The target is a DNA-binding MarR family transcriptional regulator from the Terrabacteria group.

Target sequence: MAYENTIENRREIIEMIKDLSNYFTNIRDELCEPYGLSSIQAVIILDVYHHPEARRVTDICKRLHKSTNTISPLINRLVEKGYLKKKVSKEDARSTHVFLTDKTKEMASNILVDVSDYTWPFFDSVNDEEFNKVYEALKLLLEVTSEWNI

Starting minibinder: SEEEEEFEERLEKAKKLKKRIIKIAKESGDKEVAKKLFDKLVELADKIYDKYLGDDDEDDEDIEETLEELLEMIEEAENEYYINQ

All structures and outcomes here are model predictions, untested by experiment.

## Design 1: Tyr49

The first replacement changed the binder's tyrosine 49 to lysine. The tyrosine had hydrogen-bonded to the target's Glu53 backbone and rested against Arg55, His97 and Phe99. Compared with the parent, meaning the best design so far, this was predicted to be severely damaging. No reliable binding arrangement emerged, perhaps because lysine lacks the broad ring that spanned this patch.

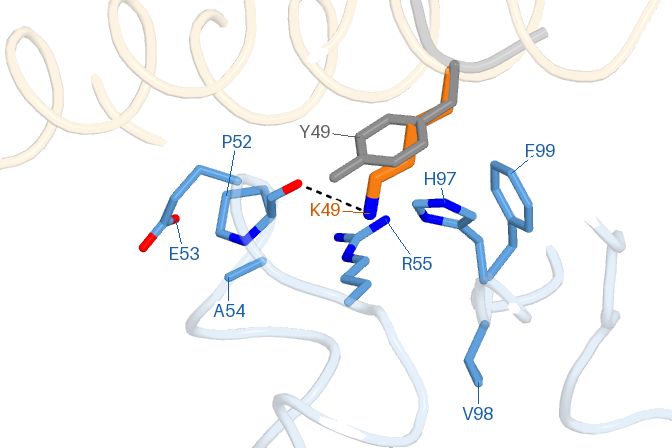
Tyrosine 49 to lysine, with the old side chain gray, the new one orange, and target residues including Glu53, Arg55, His97 and Phe99 blue. Here and below, any dashes link polar atoms that lie close in one sampled model; the discussion ignores those that don't recur across predictions.

## Design 2: Leu11

The binder's Leu11, in helix 1, only grazed target Glu53. Changing leucine 11 to tyrosine was predicted to be highly damaging. The binder could no longer be placed confidently; that faint contact explains little, though the ring may have been too bulky.

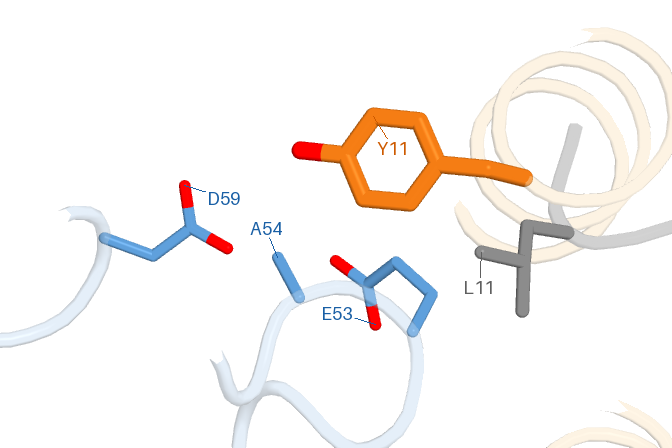
Leucine 11 to tyrosine, near target Glu53, Ala54 and Asp59.

## Design 3: Asp46 and Leu53

This design changed aspartate 46 to asparagine and leucine 53 to tyrosine. The aspartate had formed salt bridges with target Arg55 and Lys105, while the leucine touched target Lys87, Ser89, His97 and Phe99. The pair was predicted to be damaging. Neutral Asn46 managed only a hydrogen bond to Arg55, and Tyr53 met target Ser89, Ser95 and His97. Lost charge pairing or altered packing could be responsible.

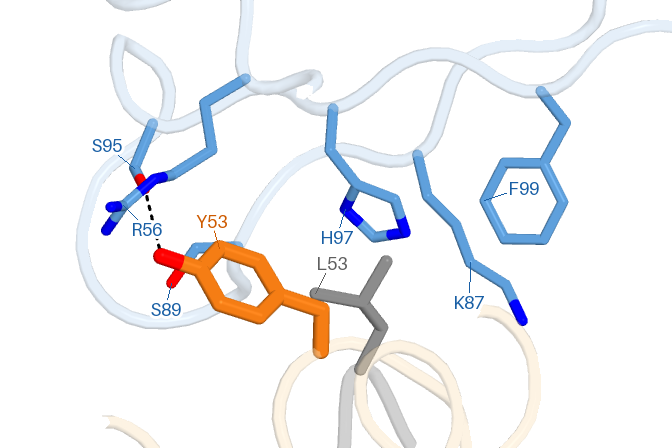
Leucine 53 to tyrosine, near target Lys87, Ser89, Ser95 and His97.

## Design 4: Ala45

The binder's Ala45, in helix 2, sat against target Pro52. Changing alanine 45 to methionine was predicted to be tolerated, leaving the parent in place. The longer side chain also reached target Glu53, without evident benefit.

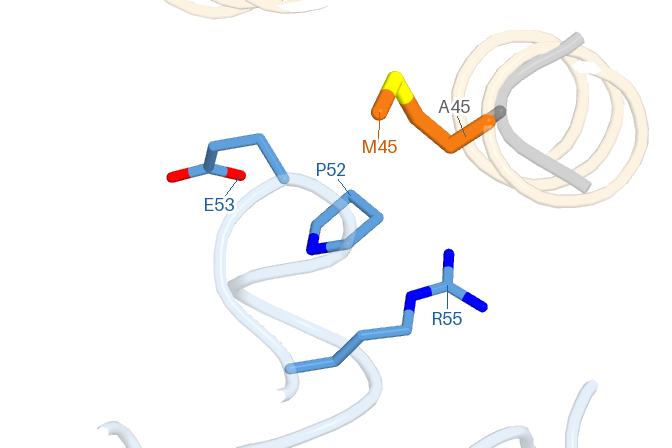
Alanine 45 to methionine, beside target Pro52, Glu53 and Arg55.

## Design 5: Ala45 and Asp55

Next came alanine 45 to phenylalanine, beside target Pro52, and aspartate 55 to glutamate, at a loop position salt-bridged to target Lys87. The combination was predicted to be tolerated but was not kept. Glu55 preserved the bridge, and Phe45 touched target Pro52 and Glu53. Binder Phe38 and Leu41 lost contact with Pro52, possibly cancelling any gain.

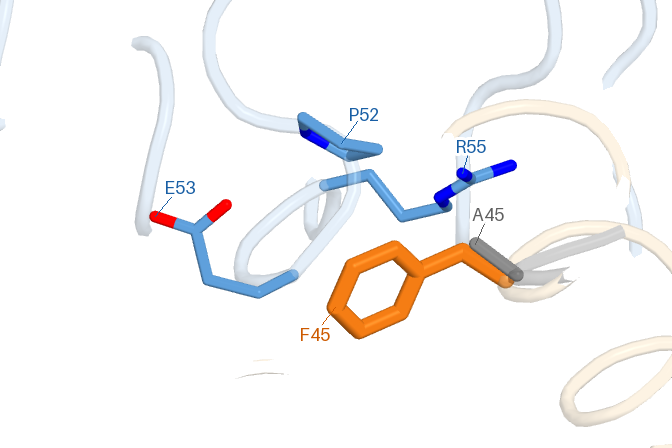
Alanine 45 to phenylalanine, beside target Pro52, Glu53 and Arg55.

## Design 6: Ala14

In helix 1, binder Ala14 lay just within reach of target Glu53. The prediction for alanine 14 to arginine was severely damaging. Despite the nearby opposite charge, no convincing complex formed, suggesting too little room for arginine.

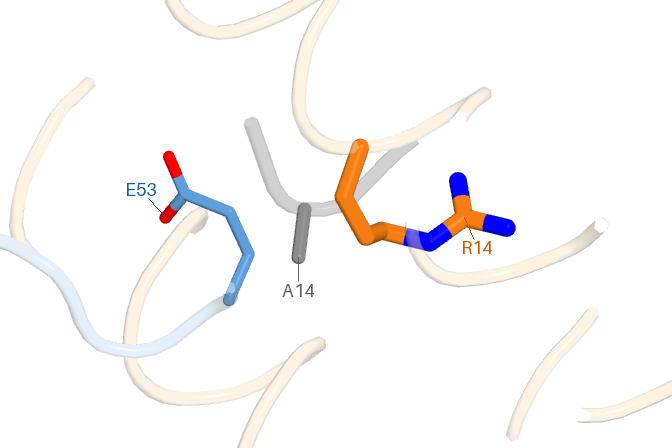
Alanine 14 to arginine, near target Glu53.

## Design 7: Leu41 and Tyr49

This design combined leucine 41 to tryptophan with tyrosine 49 to methionine. The leucine had touched target Pro52, and the tyrosine target Glu53, Arg55, His97 and Phe99. Together they were predicted to be very damaging, leaving the binder's placement uncertain. Either crowding at Pro52 or losing the tyrosine ring might explain it.

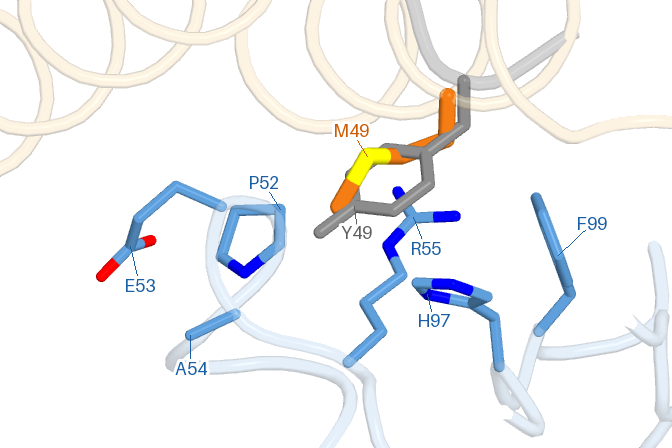
Tyrosine 49 to methionine, overlaid on the parent's pose near target Arg55, His97 and Phe99.

## Design 8: Leu11 and Lys31

Leucine 11 to tryptophan, at the fringe of target Glu53, accompanied lysine 31 to glycine, at a salt bridge with target Asp117. The predicted effect was strongly damaging, with no dependable binding geometry. Bulk at position 11 was again a suspect, but glycine also removes a charge and can loosen a helix.

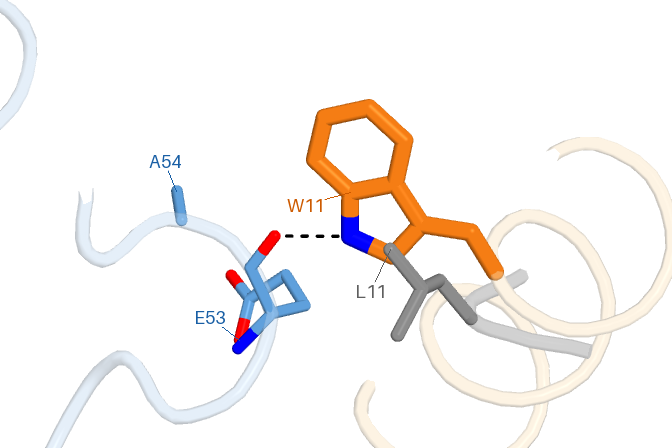
Leucine 11 to tryptophan, near target Glu53 and Ala54.

## Design 9: Lys18 and Tyr49

Here the replacements were lysine 18 to tyrosine and tyrosine 49 to aspartate. The lysine had hydrogen-bonded to the target's His50 backbone and paired with Glu53, while the original tyrosine covered target Arg55, His97 and Phe99. The design was predicted to be severely damaging. It yielded no trustworthy complex, plausibly because both attachments around Glu53 changed at once.

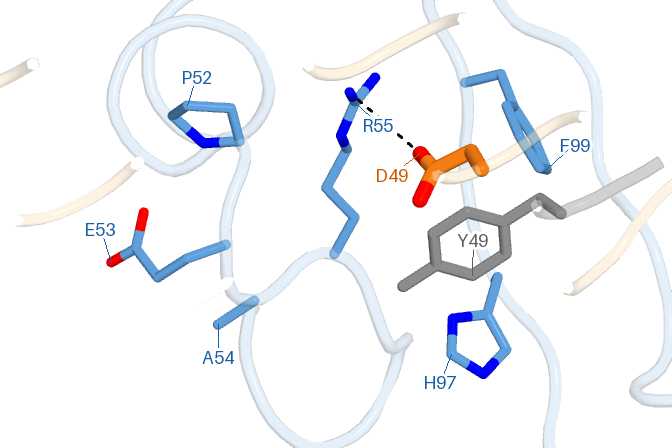
Tyrosine 49 to aspartate, among target Glu53, Arg55, His97 and Phe99.

## Design 10: Lys18 and Tyr49 again

At the same two contacts around target Glu53, lysine 18 to tyrosine was paired with tyrosine 49 to histidine. This too was predicted to be highly damaging, with the binding mode unresolved. Histidine may lack tyrosine's reach, although its effect could not be separated from the other replacement's.

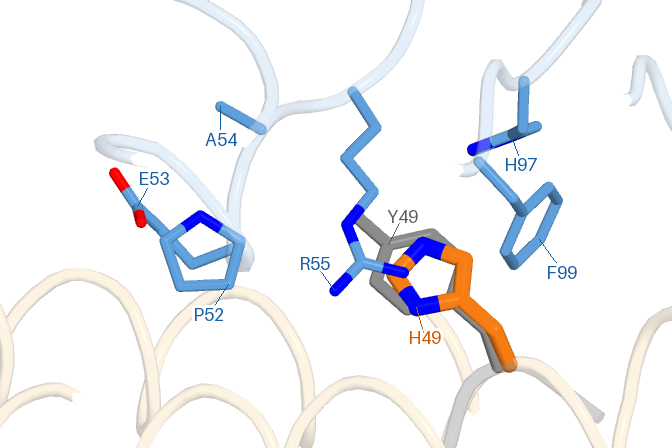
Tyrosine 49 to histidine, among target Glu53, Arg55, His97 and Phe99.

## Design 11: Lys35 and Gly54

Binder Lys35 leaned on target Ser109, and the backbone of binder Gly54 hydrogen-bonded to target Lys90. Changing lysine 35 to tyrosine and glycine 54 to tyrosine was predicted to be tolerated, and the parent stayed. Tyr35 met target Val113, Tyr54 hydrogen-bonded to target Lys87, and binder Asp55 switched its salt bridge from Lys87 to Lys90, apparently an even trade.

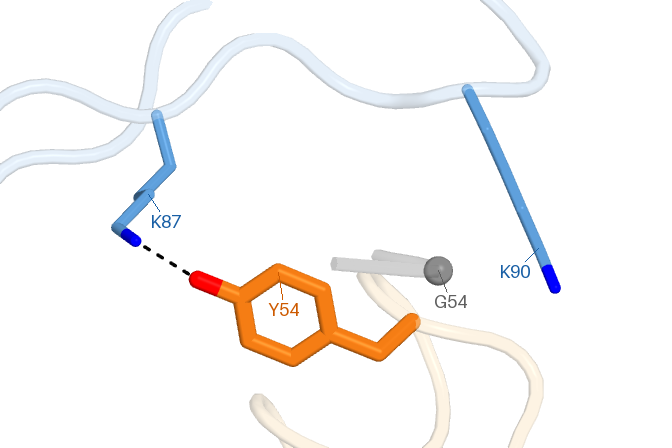
Glycine 54 to tyrosine, near target Lys87 and Lys90.

## Design 12: Glu32 and Phe38

Helix 2 received glutamate 32 to methionine and phenylalanine 38 to methionine. The glutamate had no lasting target contact; the phenylalanine lay against the target's Tyr49, His50 and Pro52. Predicted to be advantageous, this design became the parent.

Met38 kept those partners, while Met32 had no steady one. Binder Lys35 gained target Val113, and binder Asp55 lost its bridge to Lys87. Flexible methionine may have fitted better at position 38, but neither replacement was tested alone.

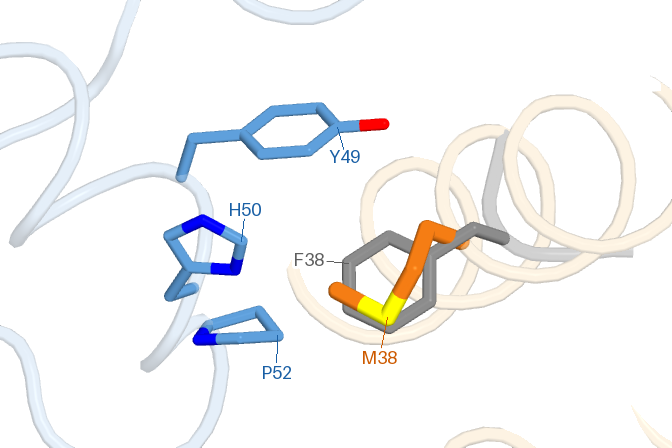
Phenylalanine 38 to methionine, against target Tyr49, His50 and Pro52.

## Design 13: Leu53

In the new parent, Leu53 touched target Ser89 and His97. Changing leucine 53 to phenylalanine was predicted to be damaging. The contacts stayed the same and offer no explanation, though the earlier tyrosine design also hinted that rings fit poorly here.

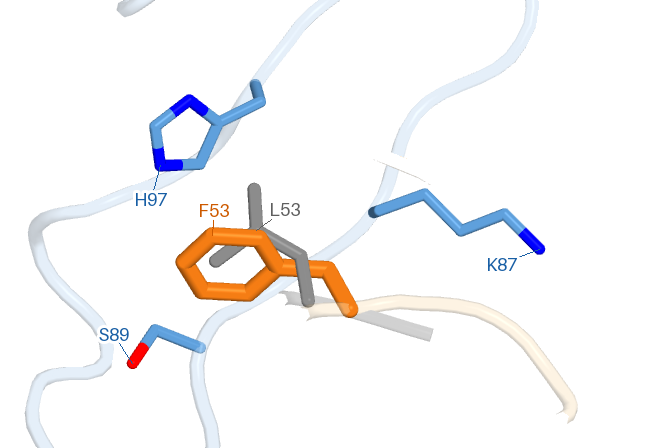
Leucine 53 to phenylalanine, near target Lys87, Ser89 and His97.

## Design 14: Leu53 again

At the same spot beside target Ser89 and His97, the next replacement was leucine 53 to aspartate. It was predicted to be advantageous and was carried forward. Asp53 hydrogen-bonded to His97 and lay against target Lys87. Binder Tyr52 also gained His97, although binder Gly54 lost its bond to Lys90. A small acidic side chain probably suited this polar, positively charged patch better than a hydrophobic one.

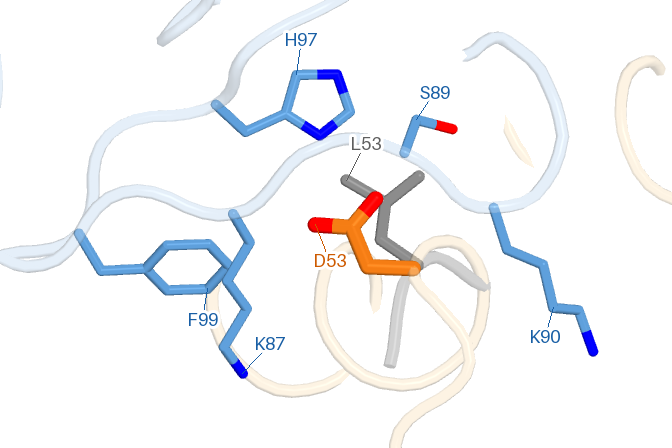
Leucine 53 to aspartate, near target Lys87, Ser89, Lys90 and His97.

## Design 15: Met32

Changing methionine 32 to phenylalanine altered a binder position with no persistent target partner. It was predicted to be tolerated and was not retained. The ring found no steady partner either, which may explain the indifference. Elsewhere, binder Lys31 gained target Trp120 while binder Tyr52 lost His97.

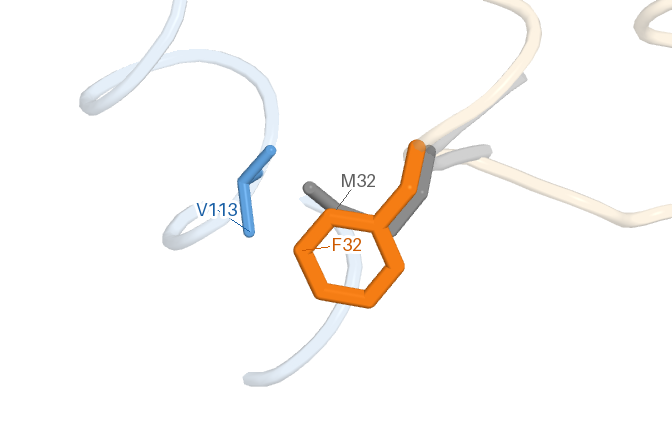
Methionine 32 to phenylalanine, near target Val113.

## Design 16: Glu3

The binder's Glu3 sat near another negative charge, target Glu91. Glutamate 3 to glutamine was predicted to be tolerated, so the parent stood. Neutral Gln3 merely brushed Glu91, and the result suggested that the repulsion had cost little.

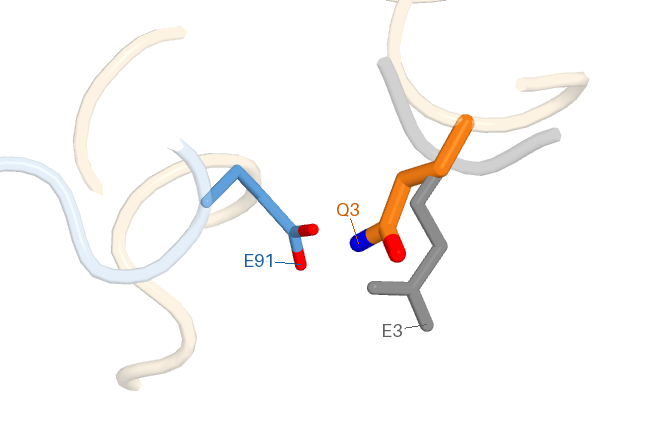
Glutamate 3 to glutamine, near target Glu91.

## Design 17: Leu41 and Tyr52

This design joined leucine 41 to tryptophan, beside target Pro52, with tyrosine 52 to leucine, beside target Glu91 and His97. The prediction was severely damaging, with no credible docking arrangement. Both designs containing Trp41 had now fared badly, pointing to crowding, though each carried a second replacement.

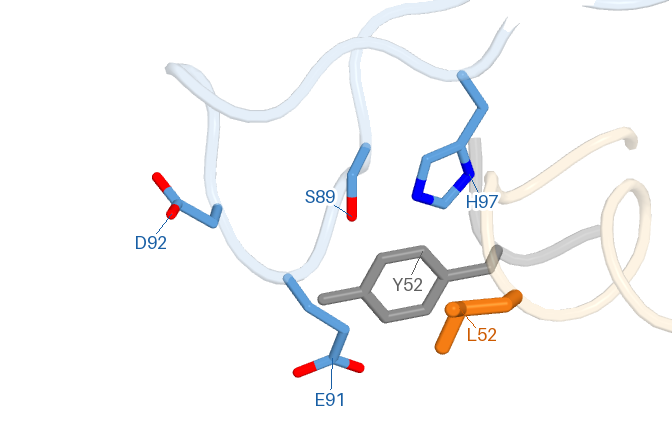
Tyrosine 52 to leucine, near target Ser89, Glu91 and His97.

## Design 18: Leu11

Binder Leu11 now rested against target Glu53. Changing leucine 11 to asparagine was predicted to be tolerated but was not adopted. Asn11 scarcely reached Glu53, suggesting that this contact mattered less than avoiding a large ring.

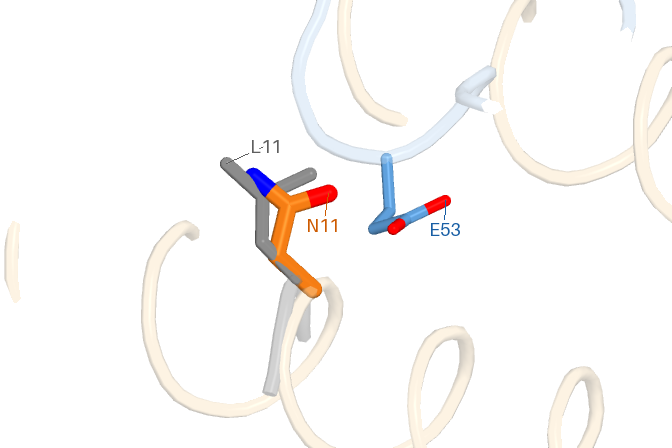
Leucine 11 to asparagine, near target Glu53.

## Design 19: Lys18 and Ala34

Here lysine 18 to asparagine came with alanine 34 to tryptophan. The lysine had hydrogen-bonded to target His51 and the His50 backbone and salt-bridged to Glu53; the alanine had no regular target contact. The pair was predicted to be advantageous, and both were kept.

Asn18 retained the His50 bond and hydrogen-bonded to Glu53, while Trp34 nestled against target His50, Leu112 and Trp120. Binder Lys31 gained target Val113 and Trp120, and binder Asp39 hydrogen-bonded to target Ser109. Covering more hydrophobic surface plausibly helped, though the replacements' contributions were not separated.

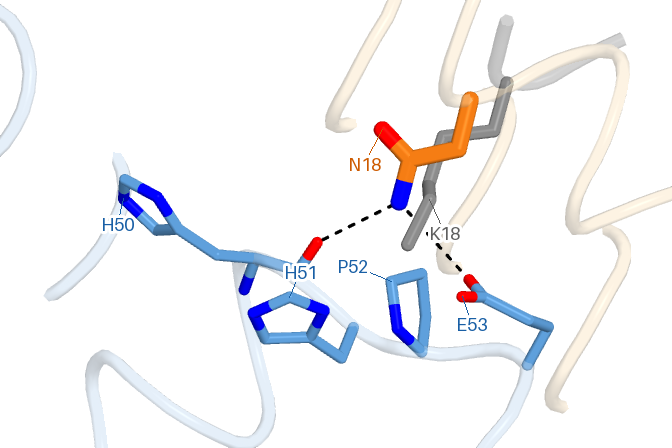
Lysine 18 to asparagine, beside target His50, His51, Pro52 and Glu53.

## What this target wants

Design 19 was the best overall, predicted to be greatly advantageous over the start. It carried Asn18, Met32, Trp34, Met38 and Asp53.

Final sequence: SEEEEEFEERLEKAKKLNKRIIKIAKESGDKMVWKKLMDKLVELADKIYDKYDGDDDEDDEDIEETLEELLEMIEEAENEYYINQ

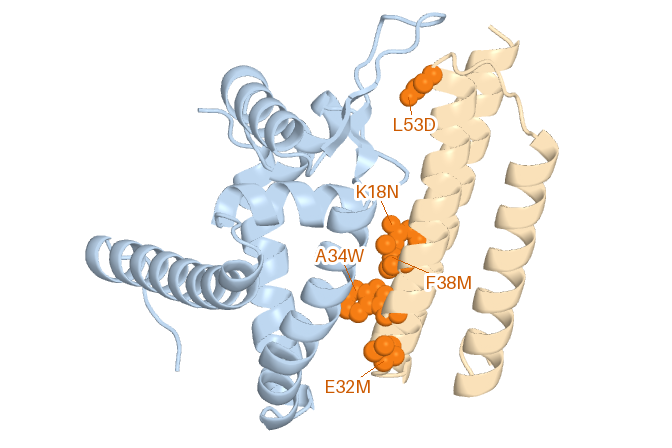
The final complex, with the target pale blue, the binder pale orange and side chains that differ from the start as orange spheres.

The predictions favor an interface carried mainly by helix 2. Binder position 49 appears to need tyrosine, which hydrogen-bonds to the target backbone and covers Arg55, His97 and Phe99. Modest hydrophobic side chains at binder positions 38, 41, 42 and 45 surround target Pro52, and tryptophan at 34 extends the packing to target Leu112 and Trp120.

Around that core, the predictions favor aspartates at binder positions 46, 50 and 53, facing the target's Arg55, Lys105, Lys87 and His97. Hydrogen bonds from binder Asn18 and Asp39, and a salt bridge from binder Lys31 to target Asp117, add to the modelled interface.

They argue against replacing binder Tyr49, placing large rings at positions 11 or 53, or putting arginine at 14, and more tentatively against tryptophan at 41 or removing the charge at 46. Binder positions 3, 32 and 45 appear more forgiving.